Engineer: The target is a VRR-NUC domain-containing protein from Pseudomonadota: MRESKIEAYLVQRVKALGGEVRKVKWIGRNSAPDRIVMLPDNTFWAELKATGEKPTAAQIREHKRMRDMGQRVEVIDSIERIEELLG

The starting binder is a nanobody, numbered sequentially along its chain: QVQLQESGGGLVQAGGSLRLSCAASGSIDDDTNMGWYRQAPGKLRELVAAITFDGIPVYADSVKGRFTISRDNAKNTVYLQMNSLKAEDTAVYYCNALSIENDEEVDYWGQGTQVTVSS

A model of the two together, with the target as the first chain:
């Protein structure tokens, strides 16, 4: 499944829960996660990939820096993963 | 350019049913999800239901088990079957088409159709 289809599903699934979701880009820095998902008790940064694809080495390093600061960063490459995170 | 036209709204008694339709004119590709939002006076617009091109639905918790979304890709039309209607379902219902293209959300909106549920 293409990344864009998985991303569109995530956006609408979060909205169905009454949550907020925003596209993310760092200014002056690379490898930001694609989205932040905001729910009252379930907030996380989402890195979206096409089915079976993995984060790049640069993305893995950035995600580690974020997790070291207490941020929850999730890699999502399937609708099933979205249901695990939101279901 | 996509244009969306809703139909099927109206006045109905609580416990009743309505079926909304939304026809899209223009080009709808296989990355485009279609759905329904609603907005009551003084409230924020909220997602009611959406369906992927491949037929995978999502529903707001408040409508699960009562509403069913479906899609006819040959007609570029999405339907919302609304059963067991409640007063709190009273709102303007907006058809929506969403795709993610080049890292941007591309949204199209209908003009809305009023649904009024009387007790």
């Amino acid at each position: 499944m293409r990344e864009s289809k998985i991303e569109a599903y995530l956006v609408q699934r979060v909205k169905a829960l009454g949550g907020e979701v925003r596209k993310v880009k760092w200014i002056g820095r690379n490898s930001a996660p694609d989205r932040i998902v905001m729910l009252p008790d379930n907030t996380f940064w989402a890195e979206l990939k096409a089915t079976g694809e993995k984060p790049t080495a640069a993305q893995i390093r950035e995600h580690k820096r974020m997790r070291d600061m207490g941020q929850r960063v999730e890699v999502i490459d399937s609708i099933e993963r979205i249901e695990e995170l939101l279901g | 350019q996509v244009q969306l036209q809703e139909s099927g709204g109206g006045l109905v008694q609580a416990g009743g049913s309505l079926r909304l339709s939304c026809a899209a004119s223009g080009s709808i590709d296989d990355d485009t999800n279609m759905g329904w939002y609603r907005q009551a006076p003084g409230k924020l617009r909220e997602l009611v239901a959406a369906i992927t091109f491949d037929g995978i639905p999502v529903y707001a918790d408040s409508v699960k088990g009562r509403f069913t979304i479906s899609r006819d890709n040959a007609k570029n039309t999405v339907y919302l079957q609304m059963n067991s209607l409640k007063a709190e379902d009273t709102a303007v219902y907006y058809c929506n088409a969403l795709s993610i293209e080049n890292d941007e959300e591309v949204d199209y909106w209908g003009q809305g159709t009023q649904v009024t549920v009387s007790s």

Where do they meet?

Analyst: Mainly along a target helix, where Ala8, Tyr9, Val11 and Gln12 lie among basic residues, with Arg2, Lys23 and Arg35 nearby. All three binder CDR loops and some framework residues take part. The structures and outcomes here are all computed predictions, with no experiment behind them.

Engineer: What happens with binder Asp30 to Glu?

Analyst: The modelled interface deteriorates. In CDR1, Asp30 forms a salt bridge with target Arg2 and a backbone hydrogen bond to Lys5. Glutamate keeps the charge and adds length, but no reliable pose emerges to explain the loss.

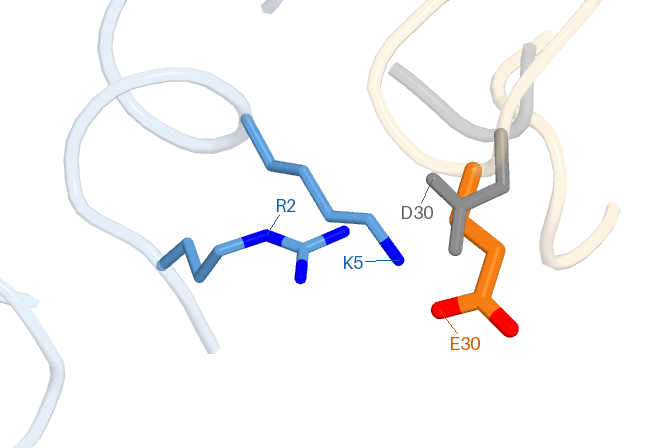
Binder Asp30 to Glu, with the old side chain gray, the new one orange, and target Arg2 and Lys5 blue. Throughout, dashed lines are the polar contacts of just the one model drawn; the text counts only contacts that most of the models share.

Engineer: And Asp103 to Gly, in CDR3?

Analyst: That is a far better predicted binder, and it becomes the working design. Aspartate's packing and salt bridge with target Lys23 give way to a backbone hydrogen bond to Arg35, while binder Glu105 shifts its packing from target Arg35 to Val11. Glycine's flexibility may let the loop settle more comfortably.

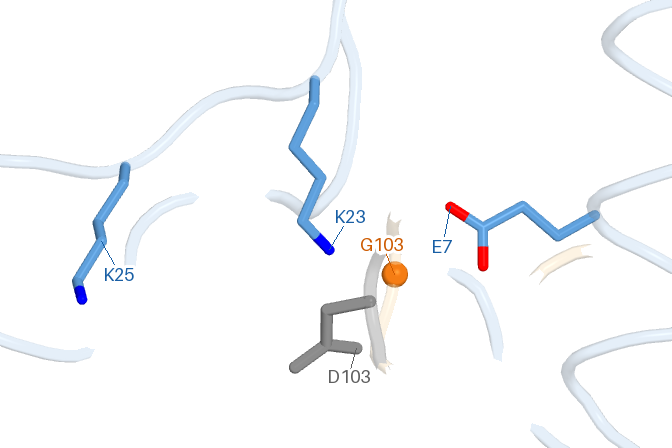
Asp103 to Gly, with target Glu7, Lys23 and Lys25.

Engineer: How about Ile56 to Tyr with Ile100 to Arg?

Analyst: The pair is predicted to impair binding severely. In CDR2, Tyr56 keeps isoleucine's contact with target Tyr9 and also reaches Met1, Gln12 and Ile79. In CDR3, packing against target Ser4, Glu7 and Ala8 is replaced by a positive charge near Arg35. Repulsion is plausible, though neither mutation is isolated.

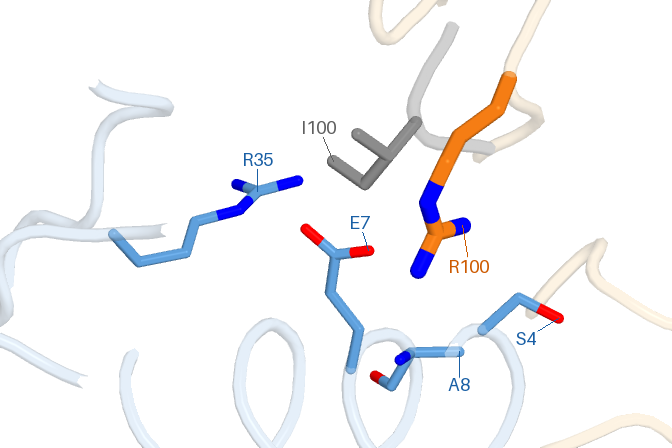
Ile100 to Arg, the old binder overlaid on the new pose, with target Ser4, Glu7, Ala8 and Arg35.

Engineer: Pro57 to Ser and Val58 to Pro, both in CDR2?

Analyst: Far inferior by the score. Pro57 only grazes target Tyr9, whereas Val58 rests against Tyr9, Gln12 and Arg13. Moving a proline could distort the backbone, but the variant has no dependable pose to inspect.

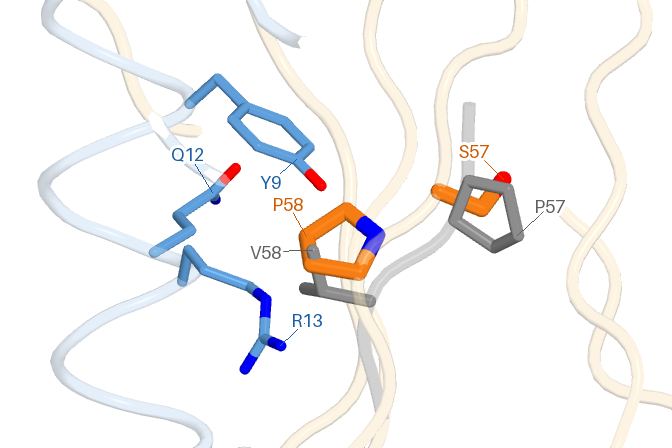
Pro57 to Ser and Val58 to Pro, with target Tyr9, Gln12 and Arg13.

Engineer: What does Asn33 to Phe do in CDR1?

Analyst: The modelled interface deteriorates sharply. The ring covers target Ala8, Tyr9 and Gln12 but gives up asparagine's hydrogen bond to Gln12. Although binder Tyr37 gains such a bond, Asp30 loses its links to target Arg2 and Lys5. The bulky ring may displace CDR1.

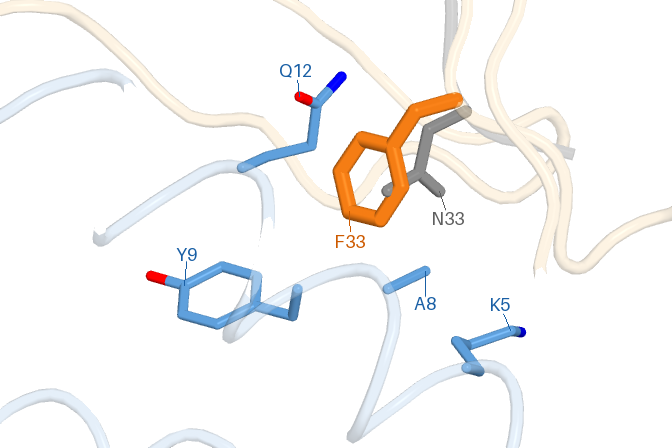
Asn33 to Phe, with target Lys5, Ala8, Tyr9 and Gln12.

Engineer: The next round pairs Asp31 to Glu with Glu105 to Ile.

Analyst: It gives a poorer predicted binder. Glu31 preserves the CDR1 contacts with target Arg2, Ser4 and Lys5. Ile105 in CDR3 still touches target Val11 but cannot form glutamate's salt bridges to Lys15 and Arg35, which may be the greater cost.

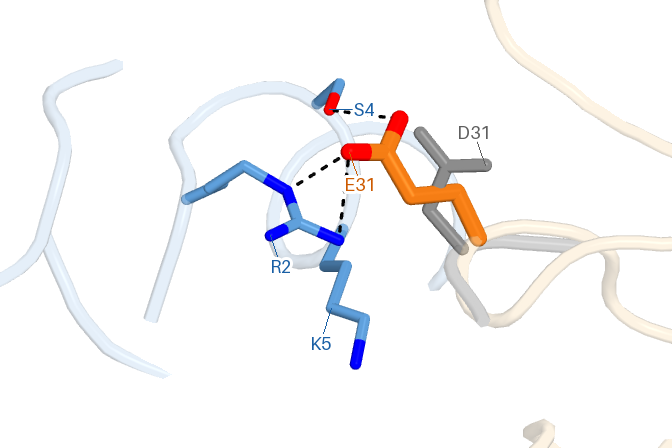
Asp31 to Glu, with target Arg2, Ser4 and Lys5.

Engineer: And Asp31 to Asn alone?

Analyst: Predicted binding is essentially unchanged, so the working design keeps aspartate. Asparagine stays against target Lys5 while losing the Arg2 salt bridge and Ser4 hydrogen bond, suggesting that those two add little.

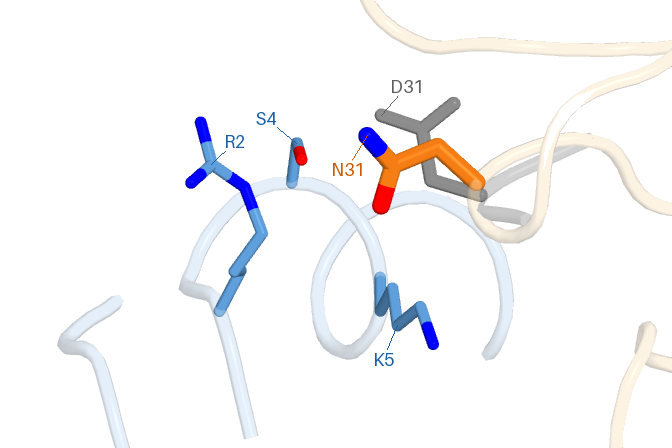
Asp31 to Asn, with target Arg2, Ser4 and Lys5.

Engineer: What about Asp31 to Phe with Gly103 to Ala?

Analyst: Together they are predicted to impair binding. Phe31 lies against target Arg2 and Lys5 without aspartate's polar bonds. Ala103 retains the backbone bond to target Arg35 and adds contact with Lys23, which also pairs with binder Glu104. The contacts do not settle which mutation hurts.

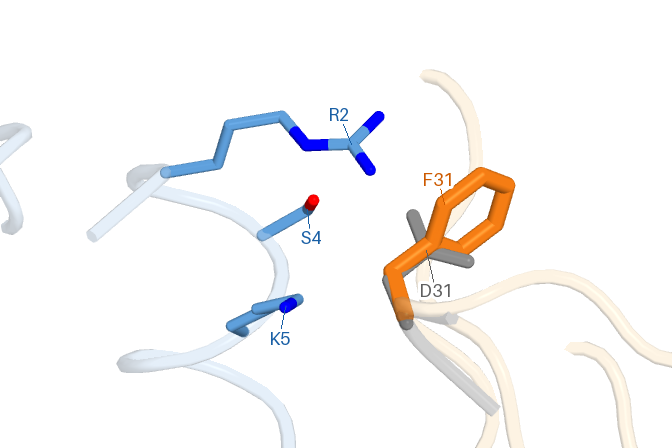
Asp31 to Phe, with target Arg2, Ser4 and Lys5.

Engineer: Asp31 to Asn again, now with Ala50 to Arg?

Analyst: A much poorer predicted binder, with no trustworthy pose. Since Asn31 alone is neutral, suspicion falls on position 50 in CDR2. Alanine there sits against target Gln12, where a long, charged arginine probably lacks room.

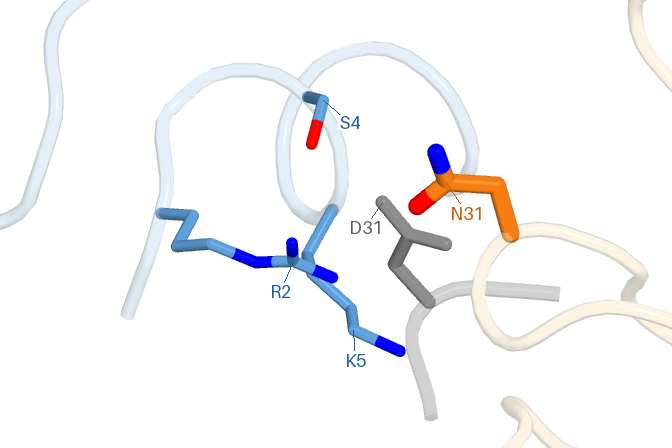
Asp31 to Asn, shown beside target Arg2, Ser4 and Lys5.

Engineer: How do Asp54 to Glu and Val58 to Ile fare?

Analyst: The modelled interface improves, and both CDR2 mutations enter the working design. Each keeps its partners: target Lys5 for the salt bridge from 54, and target Tyr9, Gln12 and Arg13 for 58. Binder Tyr37 and Asn96 gain hydrogen bonds to target Gln12, while binder Ile56 eases off target Tyr9. The larger side chains may subtly reseat the binder.

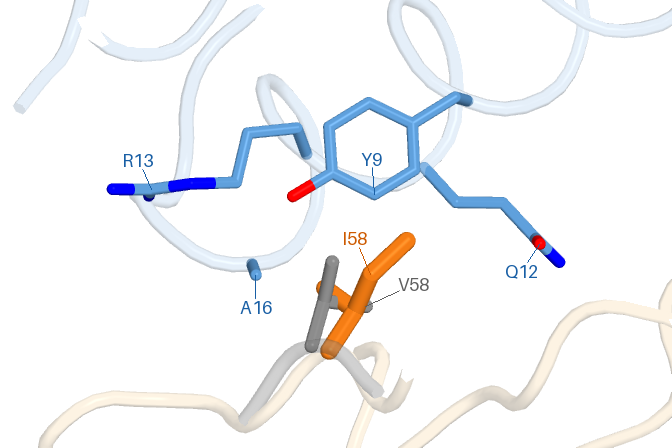
Val58 to Ile, with target Tyr9, Gln12, Arg13 and Ala16.

Engineer: Then Asp30 to Pro with Ile58 to Val?

Analyst: That is inferior by the score. Proline forfeits the bonds to target Arg2 and Lys5. Val58 falls short of target Gln12, which also loses its hydrogen bonds from binder Tyr37 and Asn96. Either mutation could be responsible.

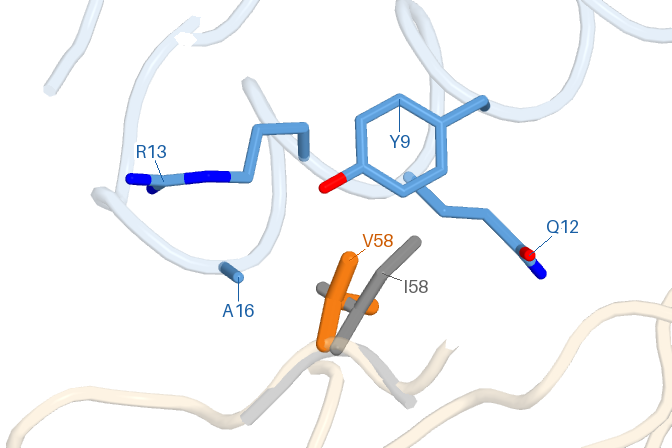
Ile58 to Val, with target Tyr9, Gln12, Arg13 and Ala16.

Engineer: What follows from Ile100 to Asn and Gly103 to Glu?

Analyst: The modelled interface deteriorates badly. Asn100 trades packing on the target helix for a hydrogen bond to Lys23, and Glu103 trades the backbone bond to target Arg35 for a salt bridge with Lys25. The pose shifts and binder Asp30 loses its bonds, so the new polar contacts apparently cannot compensate.

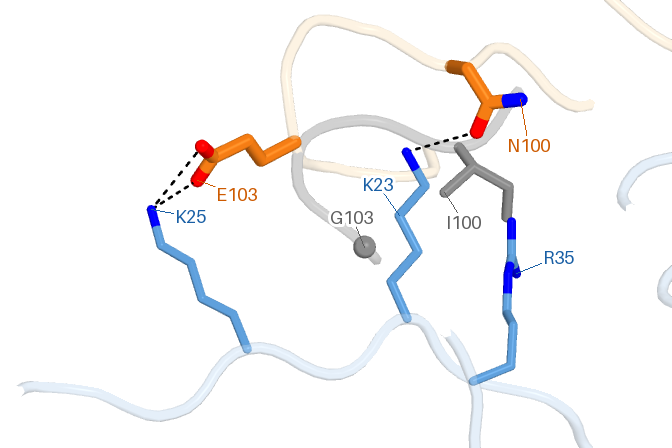
Ile100 to Asn and Gly103 to Glu, the old binder overlaid on the new pose, with target Lys23, Lys25 and Arg35.

Engineer: Asn33 to Leu with Glu104 to Asp?

Analyst: About level by the score, and neither is kept. Leu33 replaces the hydrogen bond to target Gln12 with packing against Ala8, Tyr9 and Gln12. In CDR3, Asp104 turns a marginal contact with target Lys23 into a salt bridge. Leucine may fit more easily than phenylalanine, or the two mutations may offset each other.

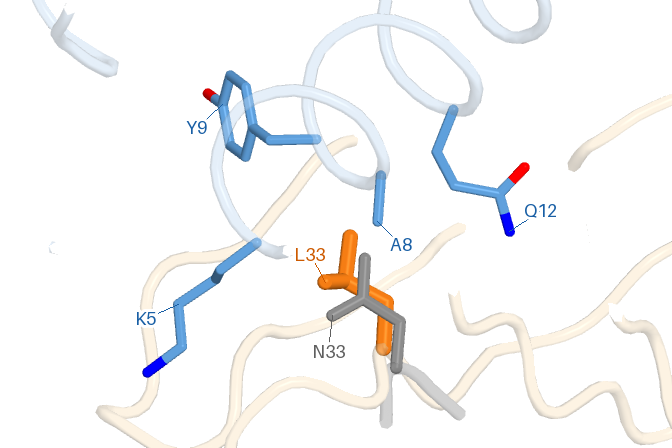
Asn33 to Leu, with target Lys5, Ala8, Tyr9 and Gln12.

Engineer: And Phe53 to Tyr in CDR2, with Asp107 to His in CDR3?

Analyst: Predicted binding holds steady, and the working design stays. Neither position contacts the target consistently, before or after. Binder Asn96 and Glu105 lose their bonds to target Gln12 and Lys15, respectively, at no evident cost.

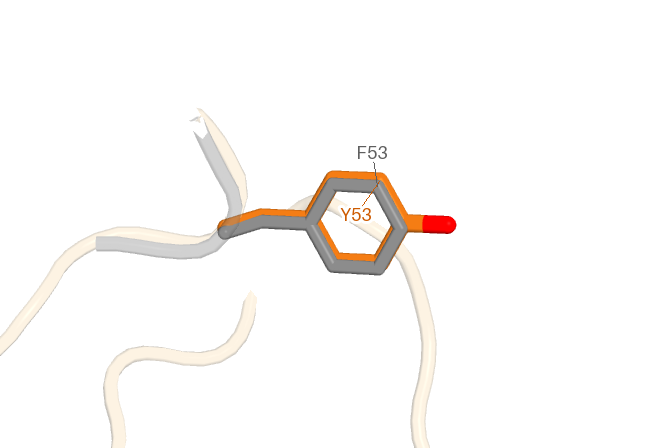
Phe53 to Tyr, with no target residue near enough to draw.

Engineer: What of Ile100 to Thr plus Gly103 to Tyr?

Analyst: This round yields a far poorer predicted binder. Thr100 still meets target Glu7 and Ala8, but hydrogen-bonds to the Ser4 backbone instead of packing there. The backbone bond from 103 moves from target Arg35 to Lys23, and binder Glu105 leaves target Val11. Added polarity and bulk may unsettle CDR3.

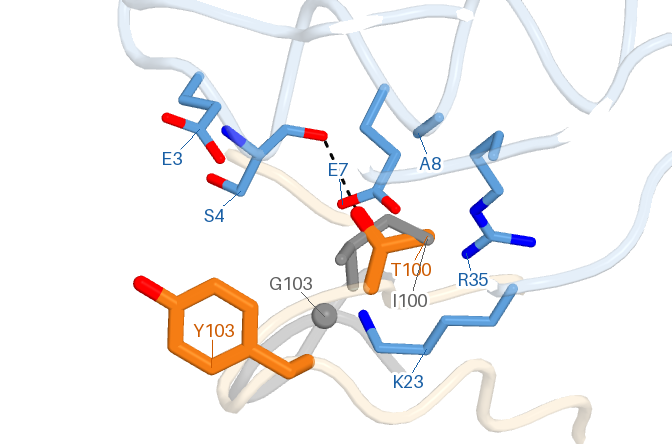
Ile100 to Thr and Gly103 to Tyr, with target Ser4, Glu7, Ala8, Lys23 and Arg35.

Engineer: Ile56 to Met with Glu105 to Tyr?

Analyst: They are predicted to impair binding greatly. Met56 settles against target Ile79, which isoleucine only brushes. Tyr105 turns toward target Ser4, Glu7 and Ala8, abandoning Val11 and the salt bridges to Lys15 and Arg35. Besides removing a useful charge, it may crowd binder Ile100, which loses contact with target Glu7.

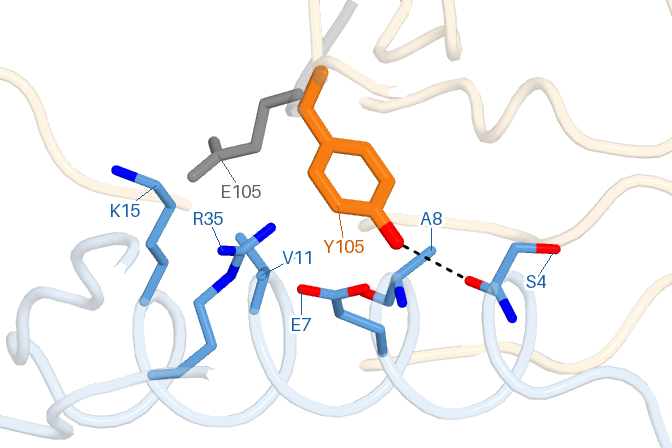
Glu105 to Tyr, with target Ser4, Glu7, Ala8, Val11, Lys15 and Arg35.

Engineer: How about Ile100 to Phe with Gly103 to Glu?

Analyst: The result is far inferior by the score. Phe100 keeps target Ala8 but swaps Ser4 and Glu7 for Val11. Glu103 loses the backbone bond to target Arg35 and scarcely reaches Lys23. The ring's shape, the loss of glycine or both may spoil the loop's fit.

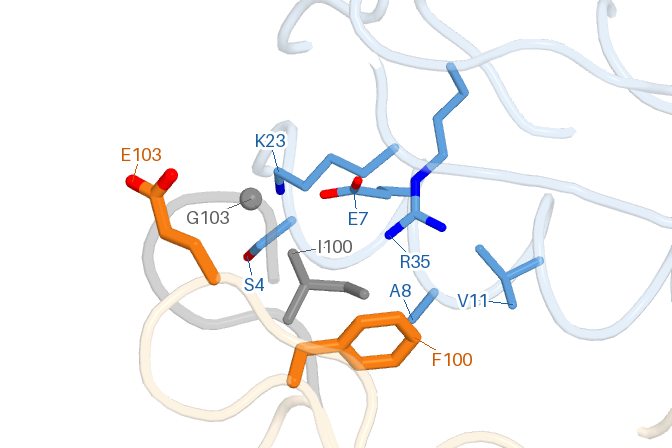
Ile100 to Phe and Gly103 to Glu, with target Ser4, Glu7, Ala8, Val11, Lys23 and Arg35.

Engineer: And Ile100 to Leu with Glu105 to Asp?

Analyst: The modelled interface deteriorates steeply. Leu100 keeps target Glu7 and Ala8 but misses Ser4. The shorter Asp105 still pairs with target Arg35 but loses Lys15 and Val11. Both mutations preserve chemical character, so shape and reach appear to matter.

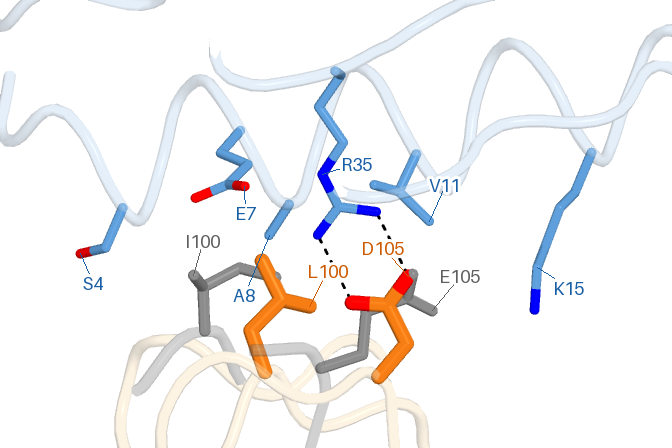
Ile100 to Leu and Glu105 to Asp, with target Ser4, Glu7, Ala8, Val11, Lys15 and Arg35.

Engineer: What happens with Asp31 to Gly and Leu98 to Phe?

Analyst: The pair is predicted to improve binding, and both are kept. Gly31 largely withdraws from target Lys5. In CDR3, Phe98 retains leucine's contacts with target Ala8 and Gln12 and adds Val11. Binder Ile56 regains target Tyr9, while binder Tyr37, Ala50 and Asn96 lose their contacts with target Gln12. Broader hydrophobic packing may outweigh those losses, though the credit cannot be divided.

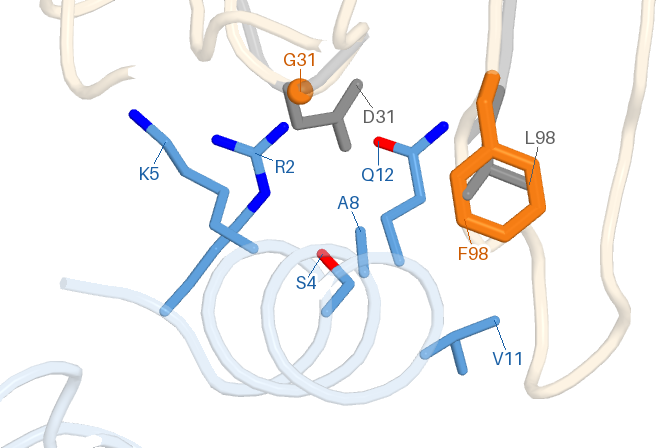
Leu98 to Phe and Asp31 to Gly, with target Arg2, Ser4, Lys5, Ala8, Val11 and Gln12.

Engineer: Which design is best overall?

Analyst: The one carrying Asp31 to Gly, Asp54 to Glu, Val58 to Ile, Leu98 to Phe and Asp103 to Gly. It is a far better predicted binder than the start, with a confidently modelled interface: QVQLQESGGGLVQAGGSLRLSCAASGSIDDGTNMGWYRQAPGKLRELVAAITFEGIPIYADSVKGRFTISRDNAKNTVYLQMNSLKAEDTAVYYCNAFSIENGEEVDYWGQGTQVTVSS

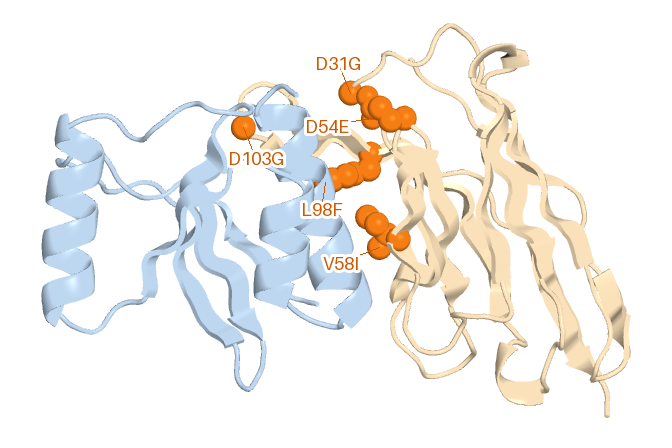
The final complex, with the target pale blue, the binder pale orange and the changed side chains as orange spheres.

Engineer: So what does this target want from a binder?

Analyst: The predictions favor hydrophobic packing along the target helix, flanked by acidic side chains. Binder Ile100 and Phe98 cover the area around target Ala8, binder Ile56 and Ile58 meet target Tyr9, and framework Leu47 lies over target Gln12, Lys15 and Ala16. Binder Asn33 hydrogen-bonds to target Gln12. Among the binder's acids, Asp30 pairs with target Arg2, Glu54 with target Lys5, and Glu105 with target Lys15 and Arg35. Glycine at binder position 103 is the only gain traced to a single mutation, while position 31 can do without its charge.

They disfavor glutamate at binder position 30, phenylalanine at 33 and probably arginine at 50, as well as moving the proline from 57 to 58. Every round that replaces binder Ile100, Gly103 or Glu105 also fares worse, so those are best preserved, although that evidence comes entirely from paired mutations.